Mutations in an antibody Fv designed against a phage baseplate upper protein

The target is a phage baseplate upper protein from a Pseudomonadota bacterium, or possibly one domain of it. The site is a face of strands bordered by loops, offering exposed hydrophobic side chains, backbone groups and several glutamates. All structures and binding effects described here come from computer modelling, not from experiment.

Target sequence: MAMRKDNTIEYVEGDIPDPLRGEYRDKDGKVIDITGFTITLHIGYEGIPLVKTATITDGVNGIFEFAWEPGDIMAGDYEAEVQIMNASGRPLTYPASAGEFYFKIREAIA

Starting Fv: VH: EVQLQQSGTVLARPGASVKMSCEASGYINTKDYIHWVKQRPGQGLEWIGAINFFKGKTSYIQKFKGKAKLTAVTSTTSVYMELSSLTNEDSAVYYCTLTKWTPDENYWGQGTLVTVSA VL: EIVLTQSPVTLSVTPGDSVSLSCRASRDIEILLHWFQQTSHESPRLLIKYATSSMSGIPSRFSGSGSGTDFTLSINSVETEDFGMYFCQQIYSKVRTFGGGTKLEIK

Folding the sequences together gives this model.
Amino acid sequence: MAMRKDNTIEYVEGDIPDPLRGEYRDKDGKVIDITGFTITLHIGYEGIPLVKTATITDGVNGIFEFAWEPGDIMAGDYEAEVQIMNASGRPLTYPASAGEFYFKIREAIA
Amino acid sequence: EVQLQQSGTVLARPGASVKMSCEASGYINTKDYIHWVKQRPGQGLEWIGAINFFKGKTSYIQKFKGKAKLTAVTSTTSVYMELSSLTNEDSAVYYCTLTKWTPDENYWGQGTLVTVSA
Amino acid sequence: EIVLTQSPVTLSVTPGDSVSLSCRASRDIEILLHWFQQTSHESPRLLIKYATSSMSGIPSRFSGSGSGTDFTLSINSVETEDFGMYFCQQIYSKVRTFGGGTKLEIK
């Protein structure tokens, strides 16, 4: 699996970044109403992944975000995946380029 | 579809070590983790830890740090759990389990019975 | 580590009854809670993921609700195959934990 720059998110350990925003669109670029969807972000930290639950900020327009808590941002390089389930709990296929990305988190400078 | 096959029943003495296996067949993703769960007779489920098949990354609950050791062999898609310094408290069924994210499915091995007796 | 407290410990019912099983978390875990069923001497199976979402093939009589610290598994019209143990599991922490379980038994 090759890392791509447009799919890489860079943070500094210990930061509490602005929420990571996402948009869900169909293959033609049209927004999808995600009201009632469950959207989770899985970040591969050592061991099992850190899981974050999305807040649906504008369901009709397909907009969601992941807020960070203290301790979420730890140094390391991680693969990440977004899982999307519709309102009835069925998983949806997320486009590969939008569903797979990487976190590069460097140590804080002392 | 994934199947998890676990190694057979183990009878061991206190103070010994045991190593059990969980072999996966079917498609395993580089993001997939095998979780290990302990269940003593008539009791609940106890999460031990998890390991990634390909990356070998591990996580353990504090109670099992130093007690359990998880390893993976990518060529056979197998994971192993070694339990050390066995006591009667280690007599249990040990399950391996995998939850895939796509497709959204949950798989369990059949369990490995470990009996520790003097 | 996050403690999950399930109640009641045992619930005795007649087939056809509707029941609710409780799981309470020691801290806010959002919706990051799963429900498992274990009948007889079989391996457990995942019923409900993320508090409310049923796994494929799970009967519609099973439903989950709650968020934060208080979670409920509901079984509408219990059937004979439903008797057994039910466990909640949190996935909020990288160190997973299970609740102590609720035994659903025939009255």

Numbering is sequential along each chain. Antibody residues are marked VH or VL, and unmarked residues belong to the target. Each mutant is compared with the parent sequence, meaning the best design so far.

VL Y50->T, in CDR-L2, lowers predicted affinity. The tyrosine lies against T38, T40 and M85, whereas the mutant cannot be placed reliably on the target. Threonine is probably too short to cover this patch.

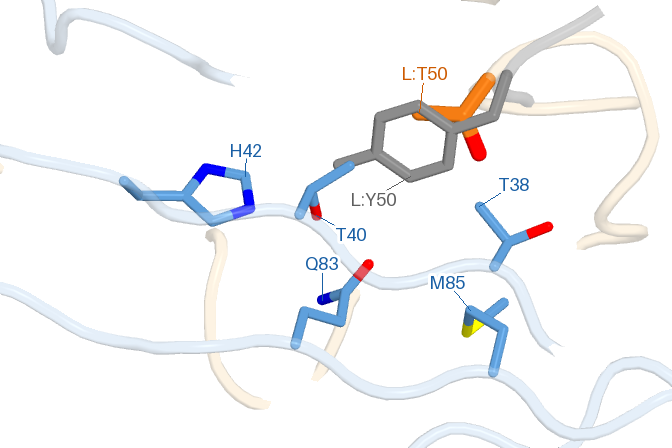
VL Y50->T near target T40 and M85, with the old side chain gray, the new one orange and target residues blue. Here and below, any dashes link polar atoms that lie close in one sampled model; the text goes by what most predictions agree on, which may be fewer bonds.

The VH K31->N mutant is expected to be a weaker binder. This CDR-H1 lysine forms salt bridges with E81 and E100, and with asparagine the binding mode becomes uncertain. A short, neutral amide presumably cannot replace a long cation among these carboxylates.

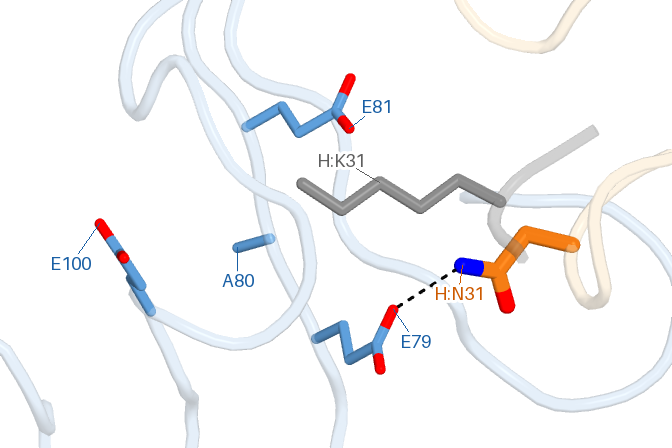
VH K31->N near target E79, E81 and E100.

With VH D104->R/VL S54->I, predicted affinity decreases. VH D104 in CDR-H3 rests on P91, while VL S54 in CDR-L2 has no consistent contact. The mutant gives no dependable complex, so the cost of the charge reversal cannot be separated from that of the isoleucine.

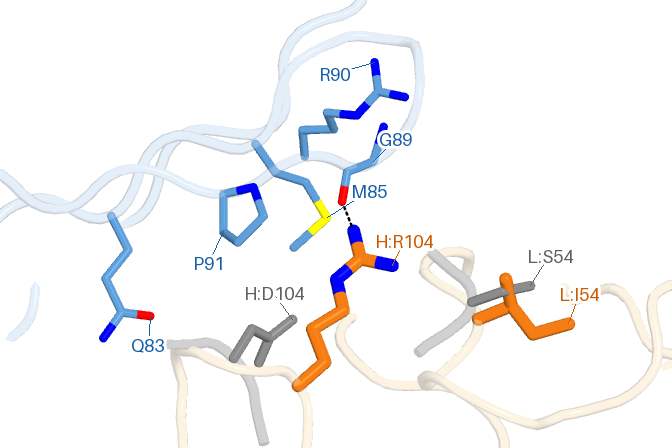
VH D104->R/VL S54->I near target Q83, M85 and P91.

VL I31->K/K94->I is expected to bind more weakly. In the parent, VL I31 in CDR-L1 touches T53, and VL K94 in CDR-L3 lies along Y45, I48 and L50. The mutant's placement is unresolved, but it may suffer from a charge at a packing position, or from losing the lysine's reach.

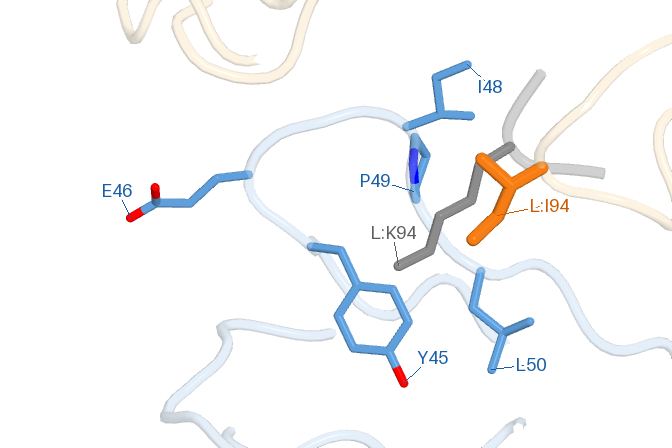
VL K94->I near target Y45, I48 and L50.

VH Y33->G/VL Y92->V leaves predicted affinity about the same. VH Y33 in CDR-H1 covers G47, I48 and P49 and hydrogen-bonds to the G47 backbone, while VL Y92 in CDR-L3 hydrogen-bonds to E69. Glycine merely grazes G47, and valine L50. The contacts do not explain why such losses are tolerated, and the parent is retained.

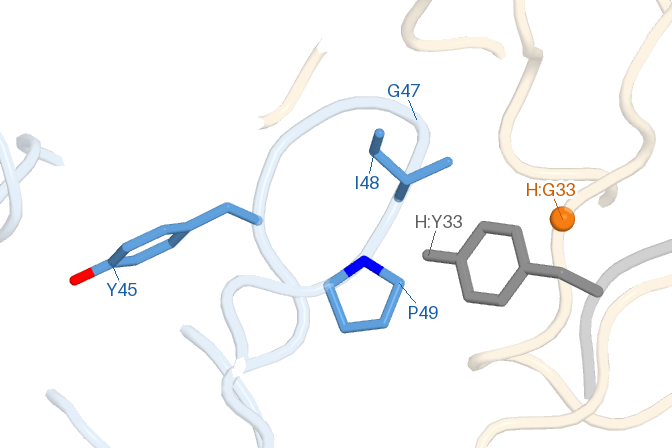
VH Y33->G near target G47, I48 and P49.

Predicted affinity falls for VH K31->L/VL Y50->I. The salt bridges to E81 and E100 and the ring against M85 are given up for aliphatic side chains, and no reliable complex emerges. Together with the single mutants, this suggests that hydrophobicity alone cannot replace both the charge and the ring.

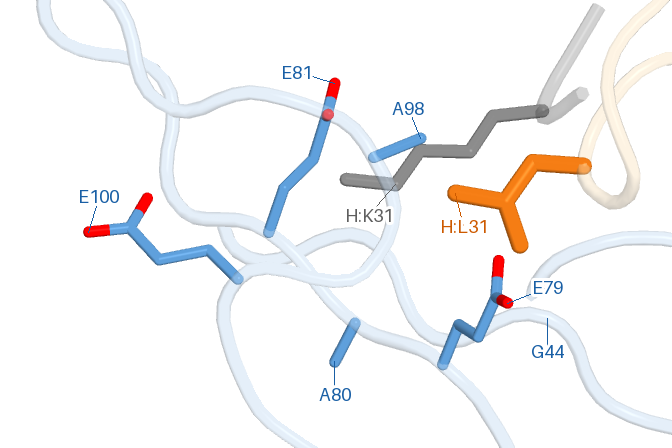
VH K31->L near target E79, E81 and E100.

VH W101->L/VL K94->R is expected to be a stronger binder and becomes the parent sequence. In CDR-H3, leucine keeps the tryptophan's contact with H42 and its backbone hydrogen bond to Q83, though not its packing on Q83. Arginine keeps the lysine's contacts, reaches M74 and hydrogen-bonds to the backbone of E46 and I48. Its guanidinium group suits exposed loop carbonyls and may outweigh the loss of the VH K55 salt bridge to E79 and the VH Y33 bond to G47, although neither mutation is tested alone.

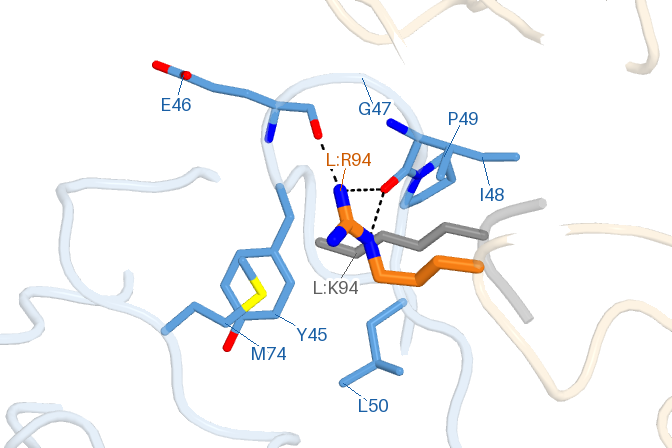
VL K94->R near target Y45, E46, I48, L50 and M74.

VH D32->Y increases predicted affinity and is carried forward. Neither side chain at this CDR-H1 position holds a steady contact with the target. However, VH K31 now packs against A98, and VH L101 gains P49 and a backbone hydrogen bond to H42. The benefit appears indirect, perhaps from better-supported loops or less negative charge near an acidic surface.

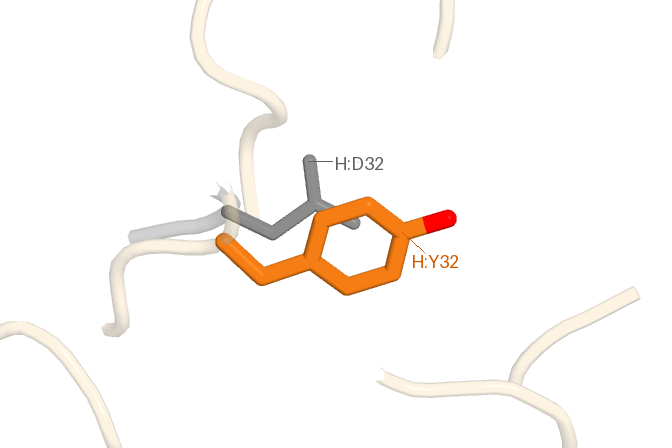
The VH D32->Y position, with no target residue close enough to be drawn.

For VH Y33->H/VL S53->M, the prediction is a weaker binder. In this parent, VH Y33 hydrogen-bonds to the backbone of G44 and Y45. Histidine loses those bonds and the I48 contact, and VH T30 lets go of E79. Methionine in CDR-L2 packs against T38, M85 and G89, where serine barely reaches the target, but the added packing apparently does not compensate.

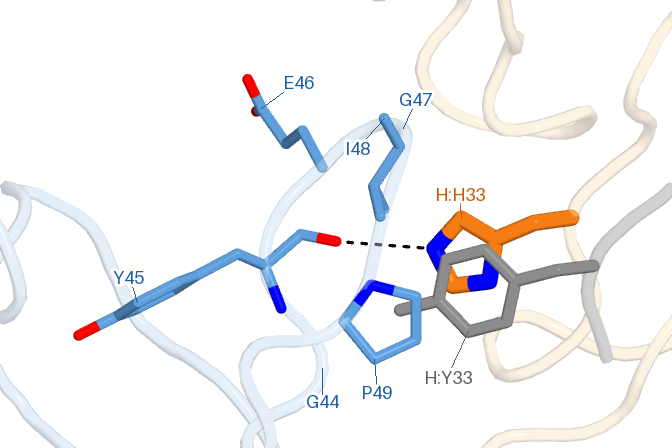
VH Y33->H near target G44, Y45, I48 and P49.

VH Y33->H/VL Y50->W sharply decreases predicted affinity. Histidine now contacts only G47. Tryptophan packs against H42 and M85 but loses T40 and the hydrogen bonds that the parent's tyrosine makes to H42 and Q83. A larger ring may be a poor substitute for a well-placed hydroxyl, though the histidine could share the blame.

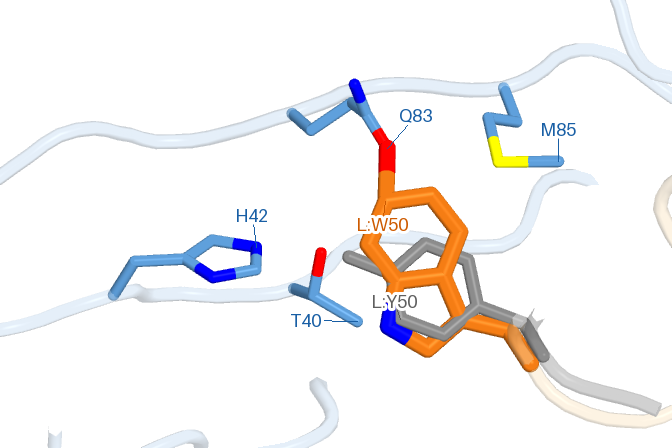
VL Y50->W near target T40, H42, Q83 and M85.

VH D104->S/VL Y50->H is expected to be a much weaker binder. Both original residues hydrogen-bond to Q83, and the mutant has no well-defined binding mode. The shorter histidine probably cannot reach the tyrosine's partners, but the serine's share is unknown.

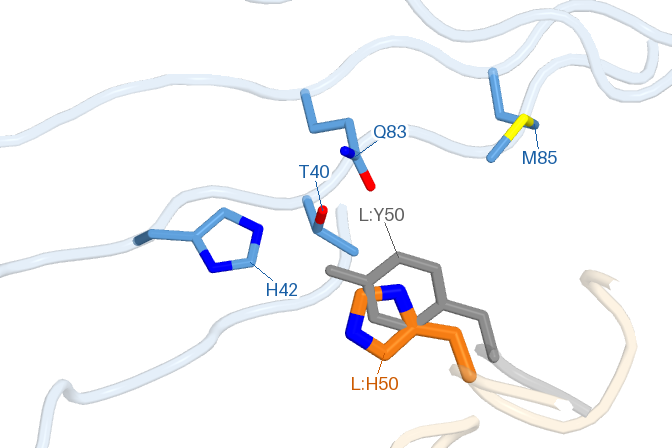
VL Y50->H near target T40, H42, Q83 and M85.

A large drop in predicted affinity follows VH I51->Y/VL R94->Y. In CDR-H2, the isoleucine's slight contact with G47 disappears. VL Y94 packs against I48, L50 and M74 without the arginine's backbone hydrogen bonds. VH K31 also shifts its salt bridge from E81 to E79, suggesting that the disturbance spreads across the interface.

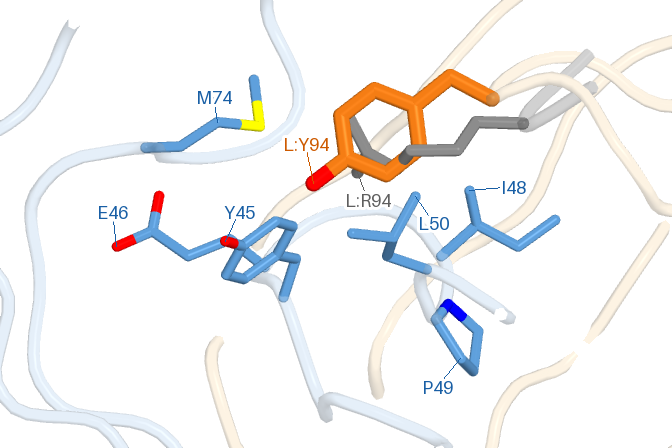
VL R94->Y near target E46, I48, L50 and M74.

Predicted affinity is essentially unchanged by VH Y33->F/I51->R, and the parent stays. Phenylalanine gives up the hydrogen bonds to G44 and Y45 but still covers G47, I48 and P49, while VH R51 forms a backbone-to-backbone hydrogen bond with G47. The hydroxyl seems dispensable, unless that new bond offsets its loss.

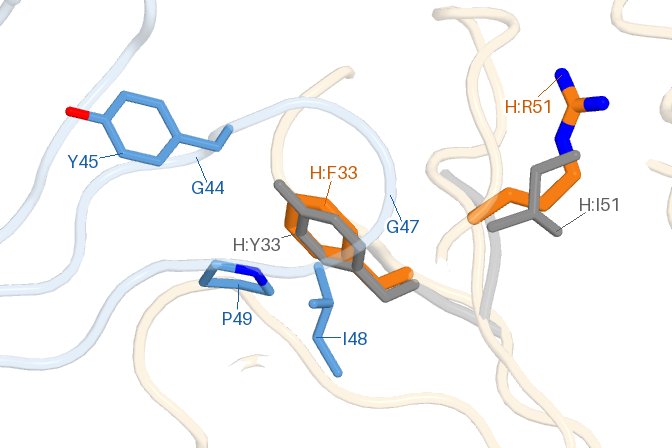
VH Y33->F/I51->R near target G44, G47, I48 and P49.

VH D104->P is expected to bind about as well as the parent and is not adopted. Proline drops the aspartate's hydrogen bond to Q83, and VL Y50 loses its bond to H42. Neither bond seems essential, which points toward VL Y50->H as the likelier problem in the earlier pairing with VH D104->S.

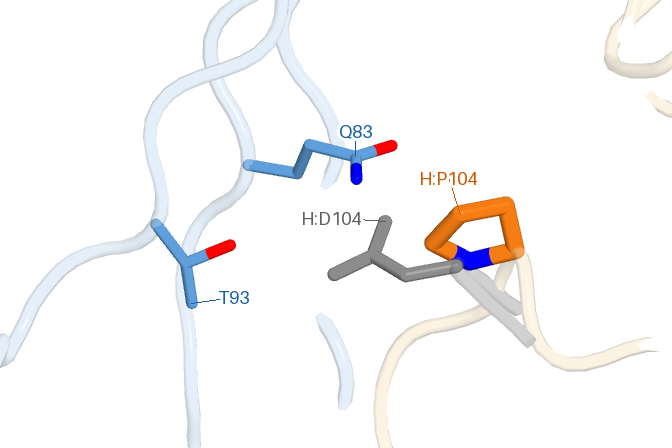
VH D104->P near target Q83 and T93.

With VH T102->L/VL R94->Y, a weaker binder is expected. In CDR-H3, leucine keeps the threonine's packing against H42, E81 and Q83 but cannot hydrogen-bond to E81. VL Y94 here bonds to the backbone of G47 and I48, yet loses E46 and L50. Both mutants carrying this tyrosine fare worse, consistent with a preference for arginine, although each has a second mutation.

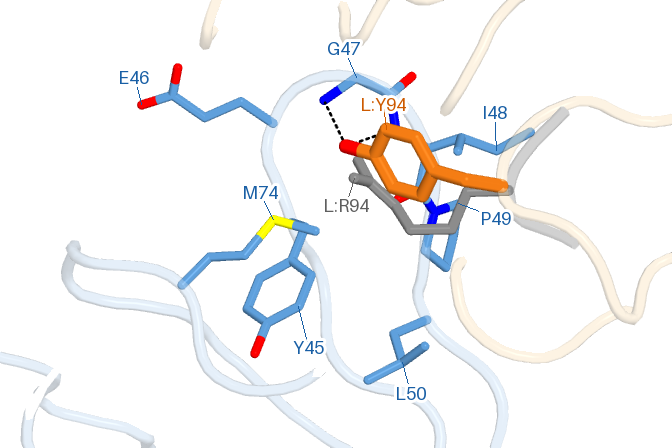
VL R94->Y near target Y45, G47, I48 and M74.

VH H35->W/VL I31->S decreases predicted affinity. The CDR-H1 histidine packs against I48, whereas tryptophan only brushes G47, and VH Y33 also loses I48. Serine gives up the isoleucine's contacts with T38 and T53. Crowding around I48 and reduced packing on the strands are both plausible causes.

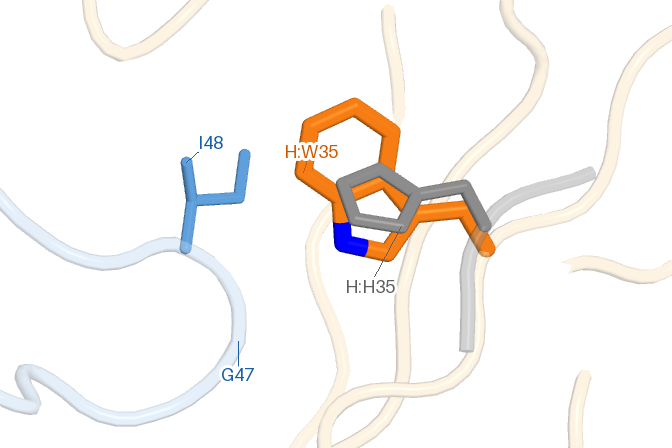
VH H35->W near target G47 and I48.

VL S53->T makes little difference to predicted affinity and is not kept. Threonine packs against M85 and G89, which serine only skims, but one added methyl group probably buries too little surface to matter.

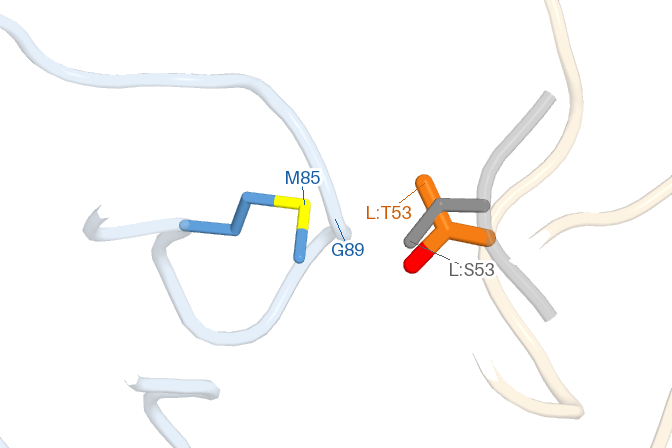
VL S53->T near target M85 and G89.

VL S53->F/R96->L is expected to be a stronger binder and becomes the parent sequence. Phenylalanine extends over T38, M85 and G89, while leucine in CDR-L3 keeps the arginine's contact with I48. Elsewhere, VH K31 gains a salt bridge to E100 and VH K57 a backbone hydrogen bond to E46, though VL Y50 leaves T40. Broader packing and an uncharged partner for I48 could each help, and their effects are not separated.

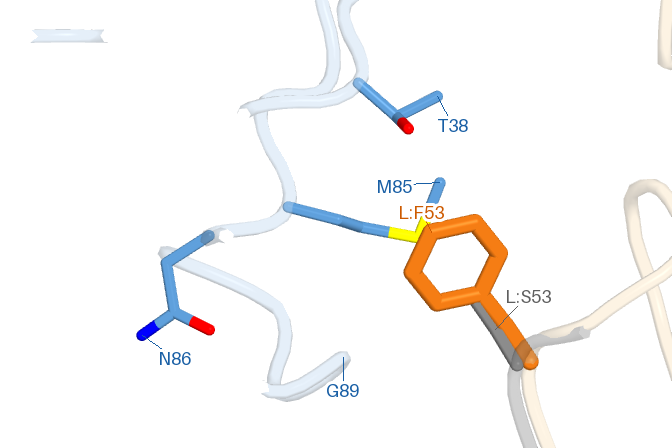
VL S53->F near target T38, M85 and G89.

The best design combines VH D32->Y/W101->L with VL S53->F/K94->R/R96->L. Its interface is modelled with confidence, and it is expected to be a much stronger binder than the starting Fv.

Final Fv: VH: EVQLQQSGTVLARPGASVKMSCEASGYINTKYYIHWVKQRPGQGLEWIGAINFFKGKTSYIQKFKGKAKLTAVTSTTSVYMELSSLTNEDSAVYYCTLTKLTPDENYWGQGTLVTVSA VL: EIVLTQSPVTLSVTPGDSVSLSCRASRDIEILLHWFQQTSHESPRLLIKYATFSMSGIPSRFSGSGSGTDFTLSINSVETEDFGMYFCQQIYSRVLTFGGGTKLEIK

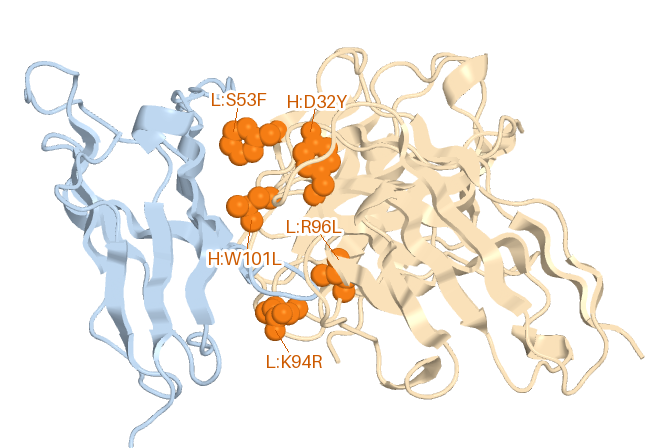
The final complex, with the target pale blue, the Fv pale orange and side chains that differ from the start as orange spheres.

For this target, the predictions favor a binder that surrounds the loop from G44 to P49 and covers the adjacent strands. I48 sits among VH Y33, VH H35, VH W47 and VL L96, while an arginine at VL 94 supplies both packing and hydrogen bonds to the loop backbone. E81 and E100 call for a positive charge, provided by VH K31. Around H42, the favored arrangement is VH L101 beside VH T102, whose hydroxyl bonds to E81. The M85 patch is best served by tyrosine at VL 50, with phenylalanine at VL 53 alongside. Tyrosine at VH 32 helps without steady contact, and VH 104 tolerates proline.

The predictions argue against neutralizing VH K31 or replacing VL Y50. With less certainty, because these mutations come only in pairs, they also disfavor histidine at VH 33, tryptophan at VH 35, lysine or serine at VL 31, and isoleucine or tyrosine at VL 94.